Engineer: The target is a DUF5615 family PIN-like protein from Microbulbifer.

Target sequence: MLLLDENLSYKLAPRLNDIYPGIIAARTAGLLGKKDSDVWKYATENNLTIVTKDGEDMKDLQRRFGHPPKIIILTLGNCRISAIENQLRNRQAETATFLDNERRPYLAI

Starting binder: QDDEEDDELFVDYMINLMKLAMGDSKEFQKTAAEILSAARKAAGKEGGSEILHDALTEIFKAKVSPSSYIKAMAKAQQ

Predicted structure:
């Protein structure tokens, strides 16, 4: 299941819940303002994959705290919510394969 | 997609989360009514989408732990 990073719009979760059941935004889950280590622990304990636009910060956290959790890095520039939605829809098969493969630490899309 | 469509999606999404976490019970039905009341109160206000999100998040936090929601979603996918 996917956890949207605090920098991603919470509106993505309802839009994408049809193809990513259980997708939840960090803001909706009550994780806003939590330490990075607490968010990392939450994602690990709940088998969540973190979706982020800030791949360098997330890779740094992954080096410090390990994996799991897996991360999905959106390589889109500054863009609208619909562009992010479309990318996650269009890459759904690749994302599903990545979620099934626990050995890879991150996927860039 | 406009704010009204996103707000309707969010209401439906949150009701479904609560149903999965709580089951189809009298407590769930009361919670769903509470969610709909919060949505009506937020409608038409400046910043209404944010008001809606915050109100529904507070209802969610009061009724359901994130862990129990995630367990319910994992079971439903099997």
């Amino acid at each position: 299941m996917l956890l949207l990073d605090e920098n991603l719009s919470y509106k993505l979760a309802p839009r994408l819940n049809d193809i990513y059941p259980g997708i939840i935004a960090a803001r909706t889950a009550g994780l806003l303002g939590k330490k990075d280590s607490d968010v990392w622990k939450y994602a690990t304990e709940n088998n969540l994959t973190i979706v982020t636009k800030d791949g360098e910060d997330m890779k740094d956290l992954q080096r410090r705290f390990g994996h799991p959790p897996k991360i999905i890095i959106l390589t889109l520039g500054n863009c609208r919510i619909s562009a992010i939605e479309n990318q996650l829809r269009n890459r759904q098969a690749e994302t599903a394969t990545f979620l099934d493969n626990e050995r890879r630490p991150y996927l860039a899309i | 997609q406009d704010d009204e469509e996103d707000d309707e999606l969010f209401v439906d999404y949150m009701i479904n989360l609560m149903k999965l976490a709580m089951g189809d019970s009298k407590e769930f039905q009361k919670t769903a009514a509470e969610i709909l009341s919060a949505a009506r109160k937020a409608a038409g206000k400046e910043g209404g989408s944010e008001i809606l999100h915050d109100a529904l998040t507070e209802i969610f936090k009061a009724k359901v732990s994130p862990s129990s929601y995630i367990k319910a979603m994992a079971k439903a996918q099997q």

Every structure here is predicted, and every binding outcome is computed from those structures rather than measured.

The first candidate changes F to A at position 10, in the binder's first helix. How does it fare?

Analyst: It is predicted to weaken binding. The binder's F10 ring rests against target Y10 and P14, whereas alanine only grazes P14, and binder M14 and H53 also lose contacts with target T28. A methyl group is probably too small to cover this surface. The starting design remains the baseline.

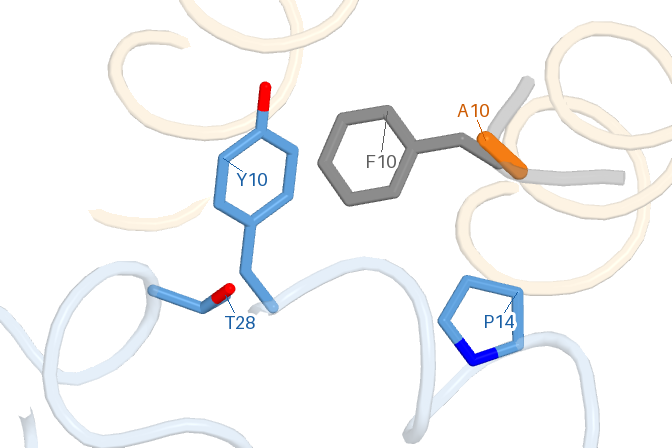
F to A at binder position 10, with the old side chain gray, the new one orange, and target Y10, P14 and T28 blue. Here and below, any dashes link polar atoms that lie close in one sampled model; the text counts only contacts that most of the models share.

Engineer: What about G to N at position 47, in a loop, together with P to L at position 66, in helix 4?

Analyst: The pair is computed to be favorable, and both changes enter the baseline. Position 47 makes no lasting contact with the target as either residue. At position 66, proline lies against target Y42, while leucine reaches target A29 as well. That wider nonpolar contact is a plausible cause, though this candidate alone cannot separate the two changes.

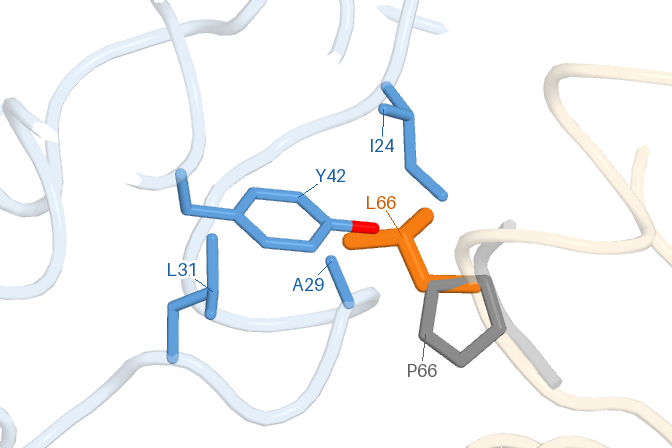
P to L at binder position 66, with target I24, A29, L31 and Y42.

Engineer: And A to K at position 32, in helix 2?

Analyst: By the score it is about level with the baseline, which stays as it is. Neither alanine nor the longer, charged lysine engages the target consistently.

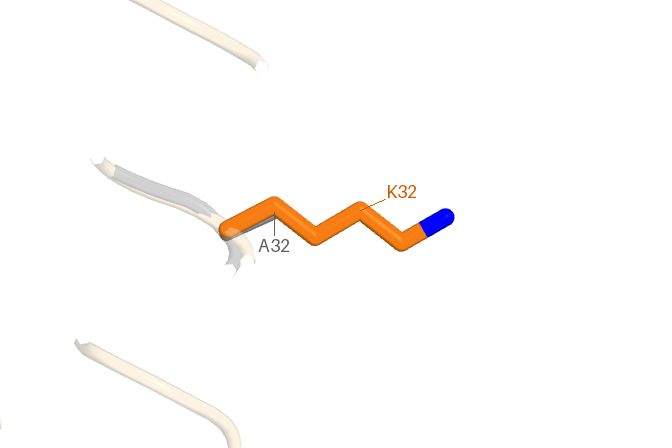
A to K at binder position 32, with no target residue near enough to draw.

Engineer: In the same helix, what does R to K at position 40 do?

Analyst: It is predicted to leave binding about the same. One positive side chain replaces another at a site with no persistent target contact, and R40 stays.

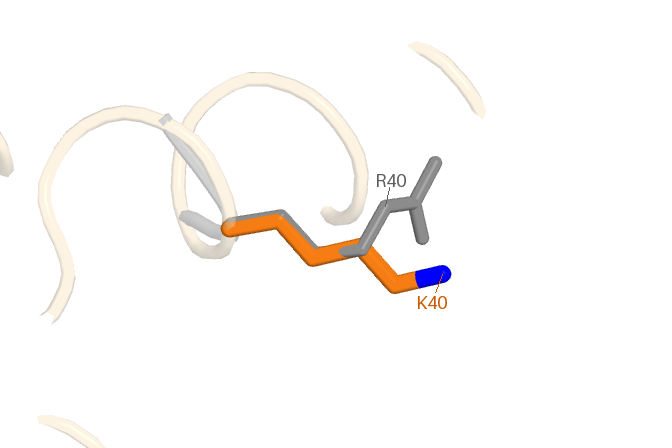
R to K at binder position 40, with no target residue within drawing range.

Engineer: Suppose R to K at position 40 comes with A to K at position 74, in helix 4.

Analyst: The combination is computed to be neutral, so neither change is kept. Position 40 is still uninvolved. Unlike alanine, binder K74 forms a hydrogen bond to the backbone of target N46. The cost of ordering a flexible lysine and displacing water may offset that bond.

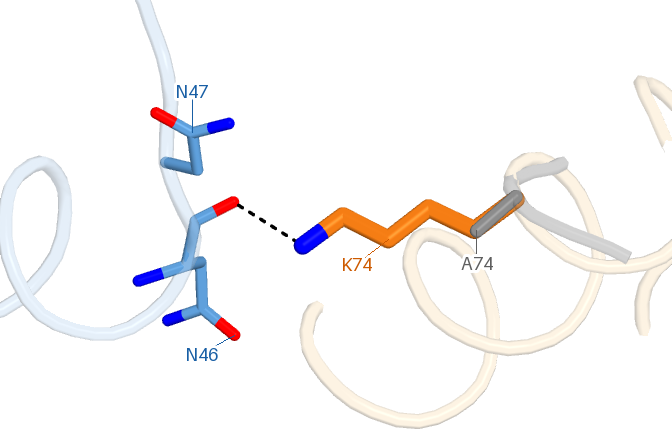
A to K at binder position 74, beside target N46 and N47.

Engineer: How does F to M at position 10 compare?

Analyst: It is superior by the score, and M10 joins the baseline. Methionine covers target Y10 and P14, as phenylalanine does. Elsewhere, binder H53 gains packing against target T28, and binder F60 against target I24 and A29, though binder S49 loses its backbone hydrogen bond to target Y10. A flexible nonpolar chain may fill this site while letting helix 3 settle more closely.

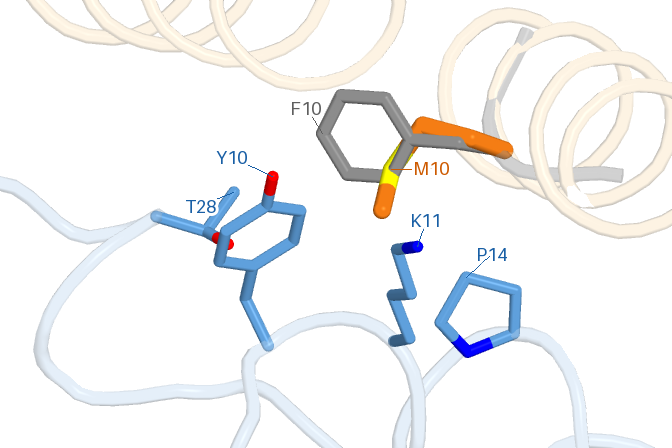
F to M at binder position 10, with target Y10, K11, P14 and T28.

Engineer: What happens with M to N at position 73, in helix 4?

Analyst: This change is predicted to strengthen binding and is carried forward. Methionine touches target M1, P21 and G22, while the shorter, polar asparagine keeps only M1. Meanwhile, binder Q77 comes to rest on target P21, and binder L9 on target P14. Those adjustments may contribute, but the contacts at position 73 do not themselves explain the gain.

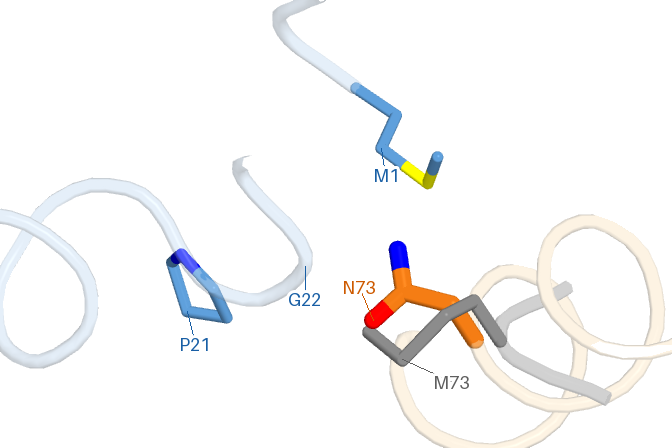
M to N at binder position 73, near target M1, P21 and G22.

Engineer: What about F to V at position 60, in helix 3?

Analyst: That is computed to be strongly unfavorable, so F60 stays. Its ring spans target I24 and A29, whereas valine merely brushes target T28. Binder L9 also loses its packing on target P14 and R15. Valine is nonpolar too, but apparently lacks the reach.

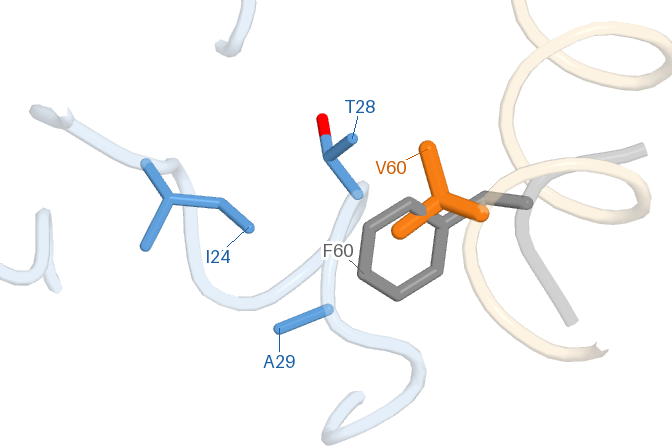
F to V at binder position 60, with target I24, T28 and A29.

Engineer: And L to P at position 66?

Analyst: Proline is far inferior by the score, and the baseline keeps leucine. In this baseline, L66 nestles among target I24, A29, L31 and Y42, and proline retains only Y42. Neighboring binder S67 also loses its backbone hydrogen bond to that tyrosine. Because binder N47 is unchanged, this comparison isolates the value of leucine, which probably comes from filling the hydrophobic patch.

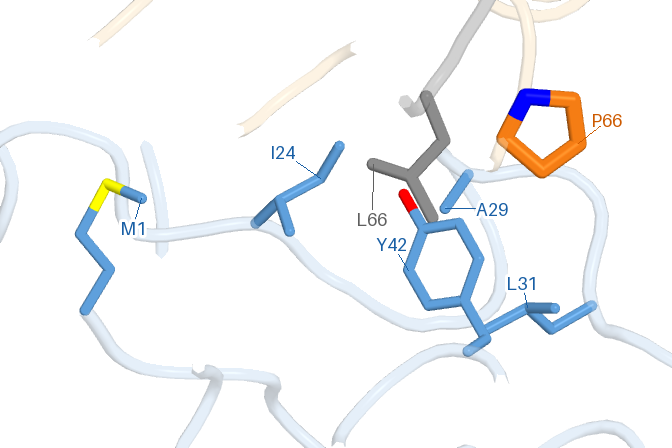
L to P at binder position 66, with target M1, I24, A29, L31 and Y42.

Engineer: Another candidate pairs Y to S at position 13, in helix 1, with H to Y at position 53, in helix 3. What is the result?

Analyst: Together they are predicted to weaken binding greatly, and neither is adopted. Binder Y13 lies across target A13, P14 and N17 and hydrogen bonds to the backbone of target I23. Serine keeps just the P14 contact. At position 53, tyrosine preserves histidine's packing on target Y10 and R27 and its hydrogen bond to target T28, while trading T28 packing for a bond to that residue's backbone. Losing the Y13 ring looks costlier, but the two effects are mixed here.

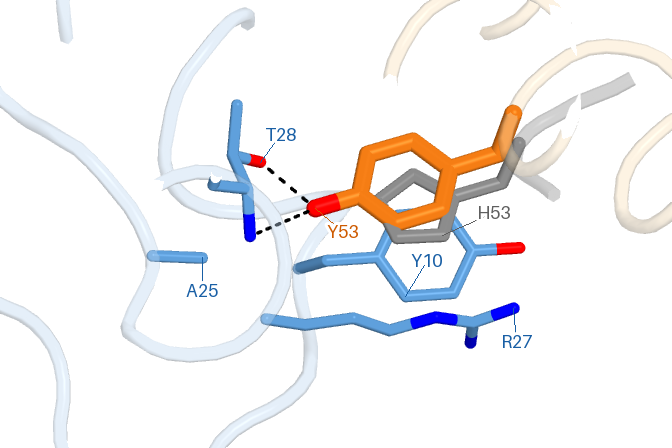
H to Y at binder position 53 in the paired candidate, with target Y10, A25, R27 and T28.

Engineer: What does H to Y at position 53 do alone?

Analyst: It is computed to be about neutral, so H53 remains. Both rings sit against target Y10, R27 and T28 and hydrogen bond to T28. Tyrosine adds a bond to the T28 backbone, but binder F60 and L66 lose touch with target I24, perhaps cancelling any benefit. This points to serine at position 13 as the main liability in the pair.

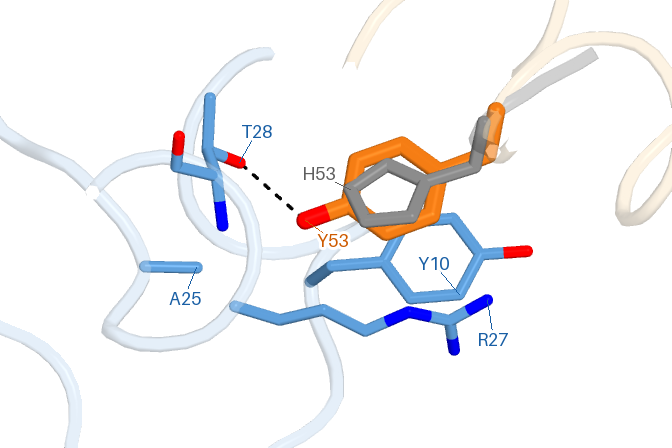
H to Y at binder position 53 alone, with target Y10, A25, R27 and T28.

Engineer: How about M to Y at position 10?

Analyst: By the score, tyrosine is inferior, and methionine is retained. The new ring still meets target Y10 and P14 and adds a hydrogen bond to target T28. However, binder H53 stops packing against T28, and binder F60 against target I24. Both contacts arrive with methionine, which suggests that a rigid ring here hinders the fit of helix 3.

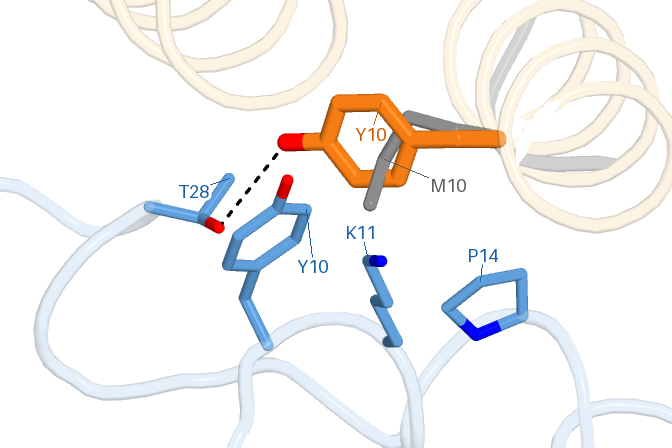
M to Y at binder position 10, with target Y10, K11, P14 and T28.

Engineer: And F to Y at position 60?

Analyst: The change is predicted to weaken binding sharply, leaving F60 in place. Tyrosine keeps the contacts with target I24 and A29 and hydrogen bonds to target Y42. Yet the binder shifts on the target, and its L66 comes away from I24 and A29. Accommodating the hydroxyl seems to cost more packing than the bond repays.

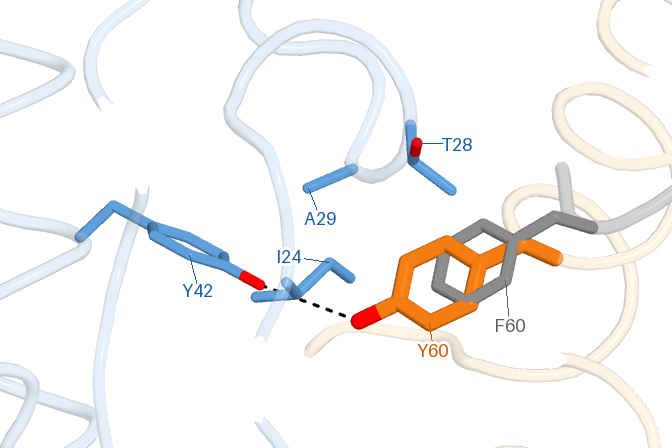
F to Y at binder position 60, with target I24, T28, A29 and Y42.

Engineer: What comes of L to Q at position 66?

Analyst: It is computed to be highly unfavorable and is set aside. Glutamine holds on to target Y42 but gives up leucine's contacts with target I24, A29 and L31, as proline does. It has enough length, so its polar amide is probably a poor match for this greasy patch.

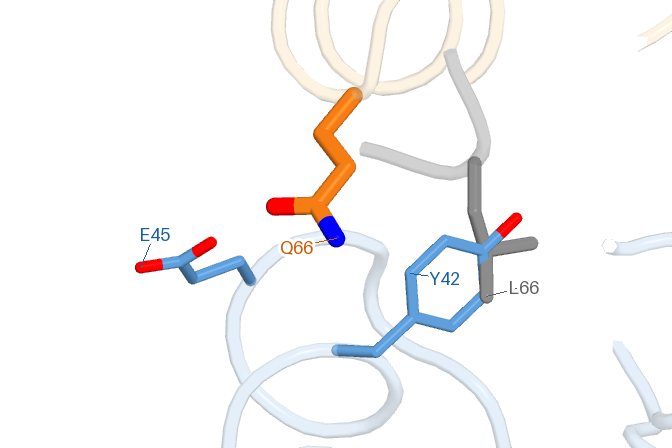
L to Q at binder position 66, with the old binder overlaid on the new pose beside target Y42 and E45.

Engineer: At the binder's N-terminal loop, what about Q to W at position 1?

Analyst: That candidate is inferior by the score, so Q1 stays. Glutamine only skims target R15, while tryptophan packs against it, and binder T57 gains contact with target T28. These added contacts do not account for the decline.

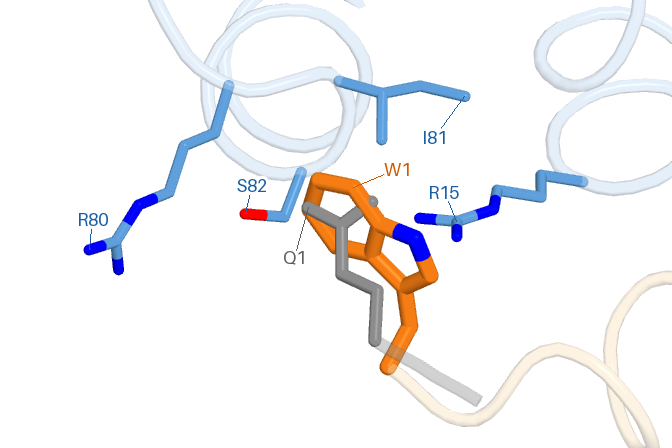
Q to W at binder position 1, with target R15, R80, I81 and S82.

Engineer: How does I to V at position 70, in helix 4, turn out?

Analyst: Predicted binding is essentially unchanged, and the baseline keeps I70. Isoleucine contacts target M1, Y42, N46 and L48, and valine retains all but Y42. The site appears to tolerate a slightly smaller nonpolar side chain.

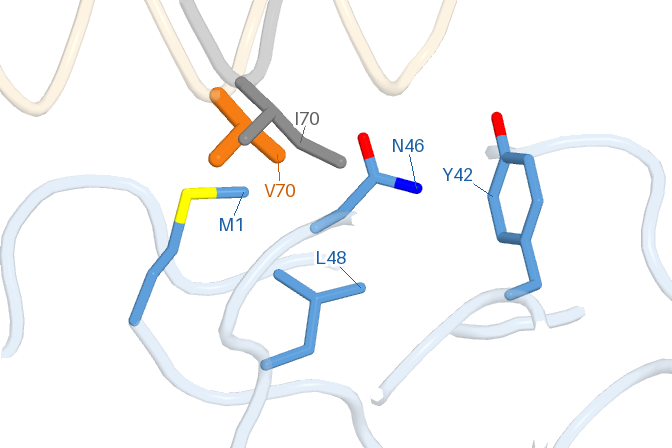
I to V at binder position 70, among target M1, Y42, N46 and L48.

Engineer: What if Y to N at position 13 is combined with F to L at position 60?

Analyst: The pair is far inferior by the score, and the baseline stands. Binder Y13 normally covers the target surface around P14, and binder F60 covers target I24 and A29. With both rings replaced, the binder cannot be placed reliably on the target, so the new contacts are unknown and neither change can be singled out.

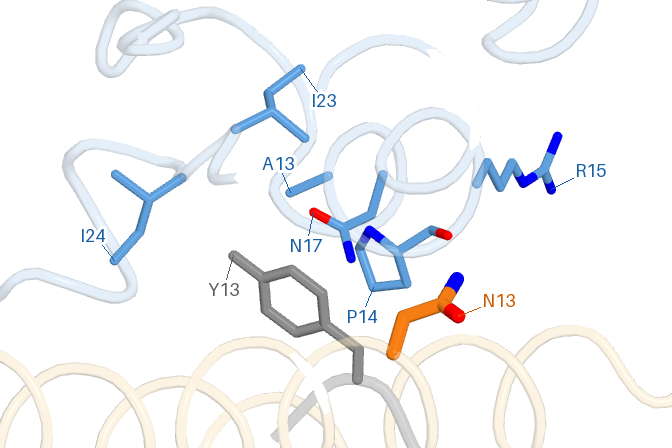
Y to N at binder position 13, with the candidate overlaid on the earlier pose near target A13, P14, N17 and I23.

Engineer: And S to T at position 49, in helix 3?

Analyst: Threonine is computed to be unfavorable, so serine stays. Binder S49 lightly touches target Y10 and K11, whereas threonine presses against K11. That lysine loses its salt bridge with binder D3 and its packing with binder D6. The extra methyl group may disturb its pairing with helix 1.

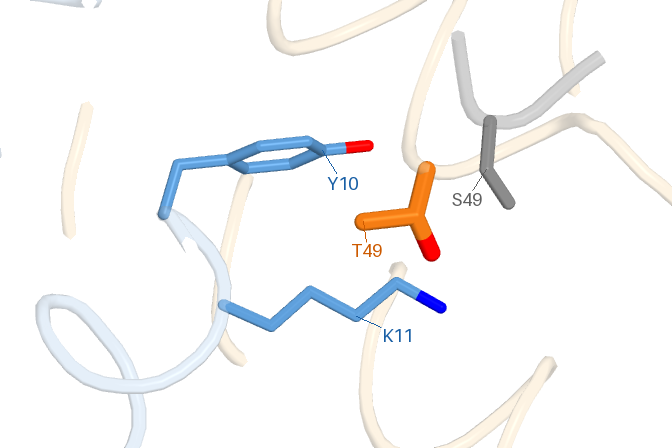
S to T at binder position 49, beside target Y10 and K11.

Engineer: What does I to T at position 70 do?

Analyst: It is predicted to weaken binding substantially and is not kept. Threonine still touches target M1 and N46 and adds a hydrogen bond to N46, but it loses target Y42 and L48. Valine is similar in size and is tolerated, so the likely problem is a polar hydroxyl where nonpolar packing is needed.

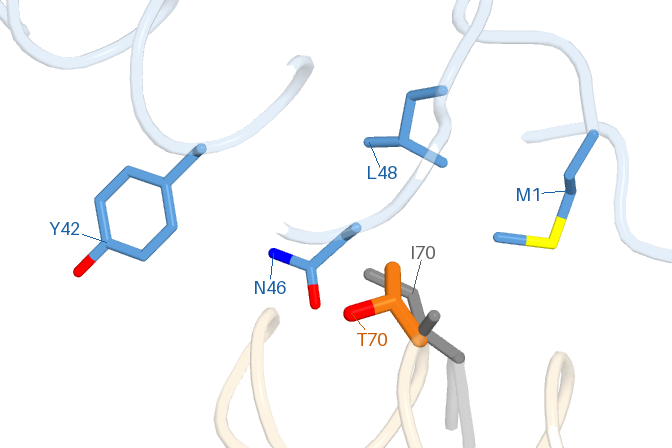
I to T at binder position 70, among target M1, Y42, N46 and L48.

Engineer: Which design comes out best overall?

Analyst: The one carrying F to M at position 10, G to N at position 47, P to L at position 66 and M to N at position 73. It is far superior to the start by the score, and its interface is predicted with confidence.

Its sequence is: QDDEEDDELMVDYMINLMKLAMGDSKEFQKTAAEILSAARKAAGKENGSEILHDALTEIFKAKVSLSSYIKANAKAQQ

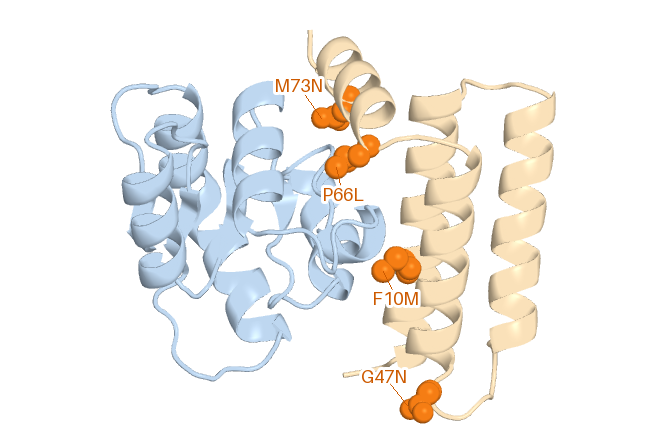
The final complex, with the target pale blue, the binder pale orange, and side chains that differ from the start as orange spheres.

Engineer: So what does this target want from a binder?

Analyst: The predictions favor well-fitted nonpolar packing. Binder F60 and L66 share the patch formed by target I24, A29, L31 and Y42, and binder position 70 suits isoleucine or valine against target M1 and L48. In helix 1, they favor flexible methionine at position 10, over target Y10 and P14, and tyrosine at position 13, which both packs and bonds to the target backbone.

Around that core, binder position 53 accepts histidine or tyrosine, position 49 prefers serine to threonine, and position 73 prefers asparagine to methionine. Acidic binder residues D3, D6 and E50 pair with target K11, R15 and R27, though no candidate changes them directly.

The predictions argue against alanine or an aromatic ring at position 10, tryptophan at position 1, valine at position 60, proline at position 66 and, less directly, small replacements for Y13. They also disfavor adding polar groups at positions 60, 66 and 70, even when a new hydrogen bond forms.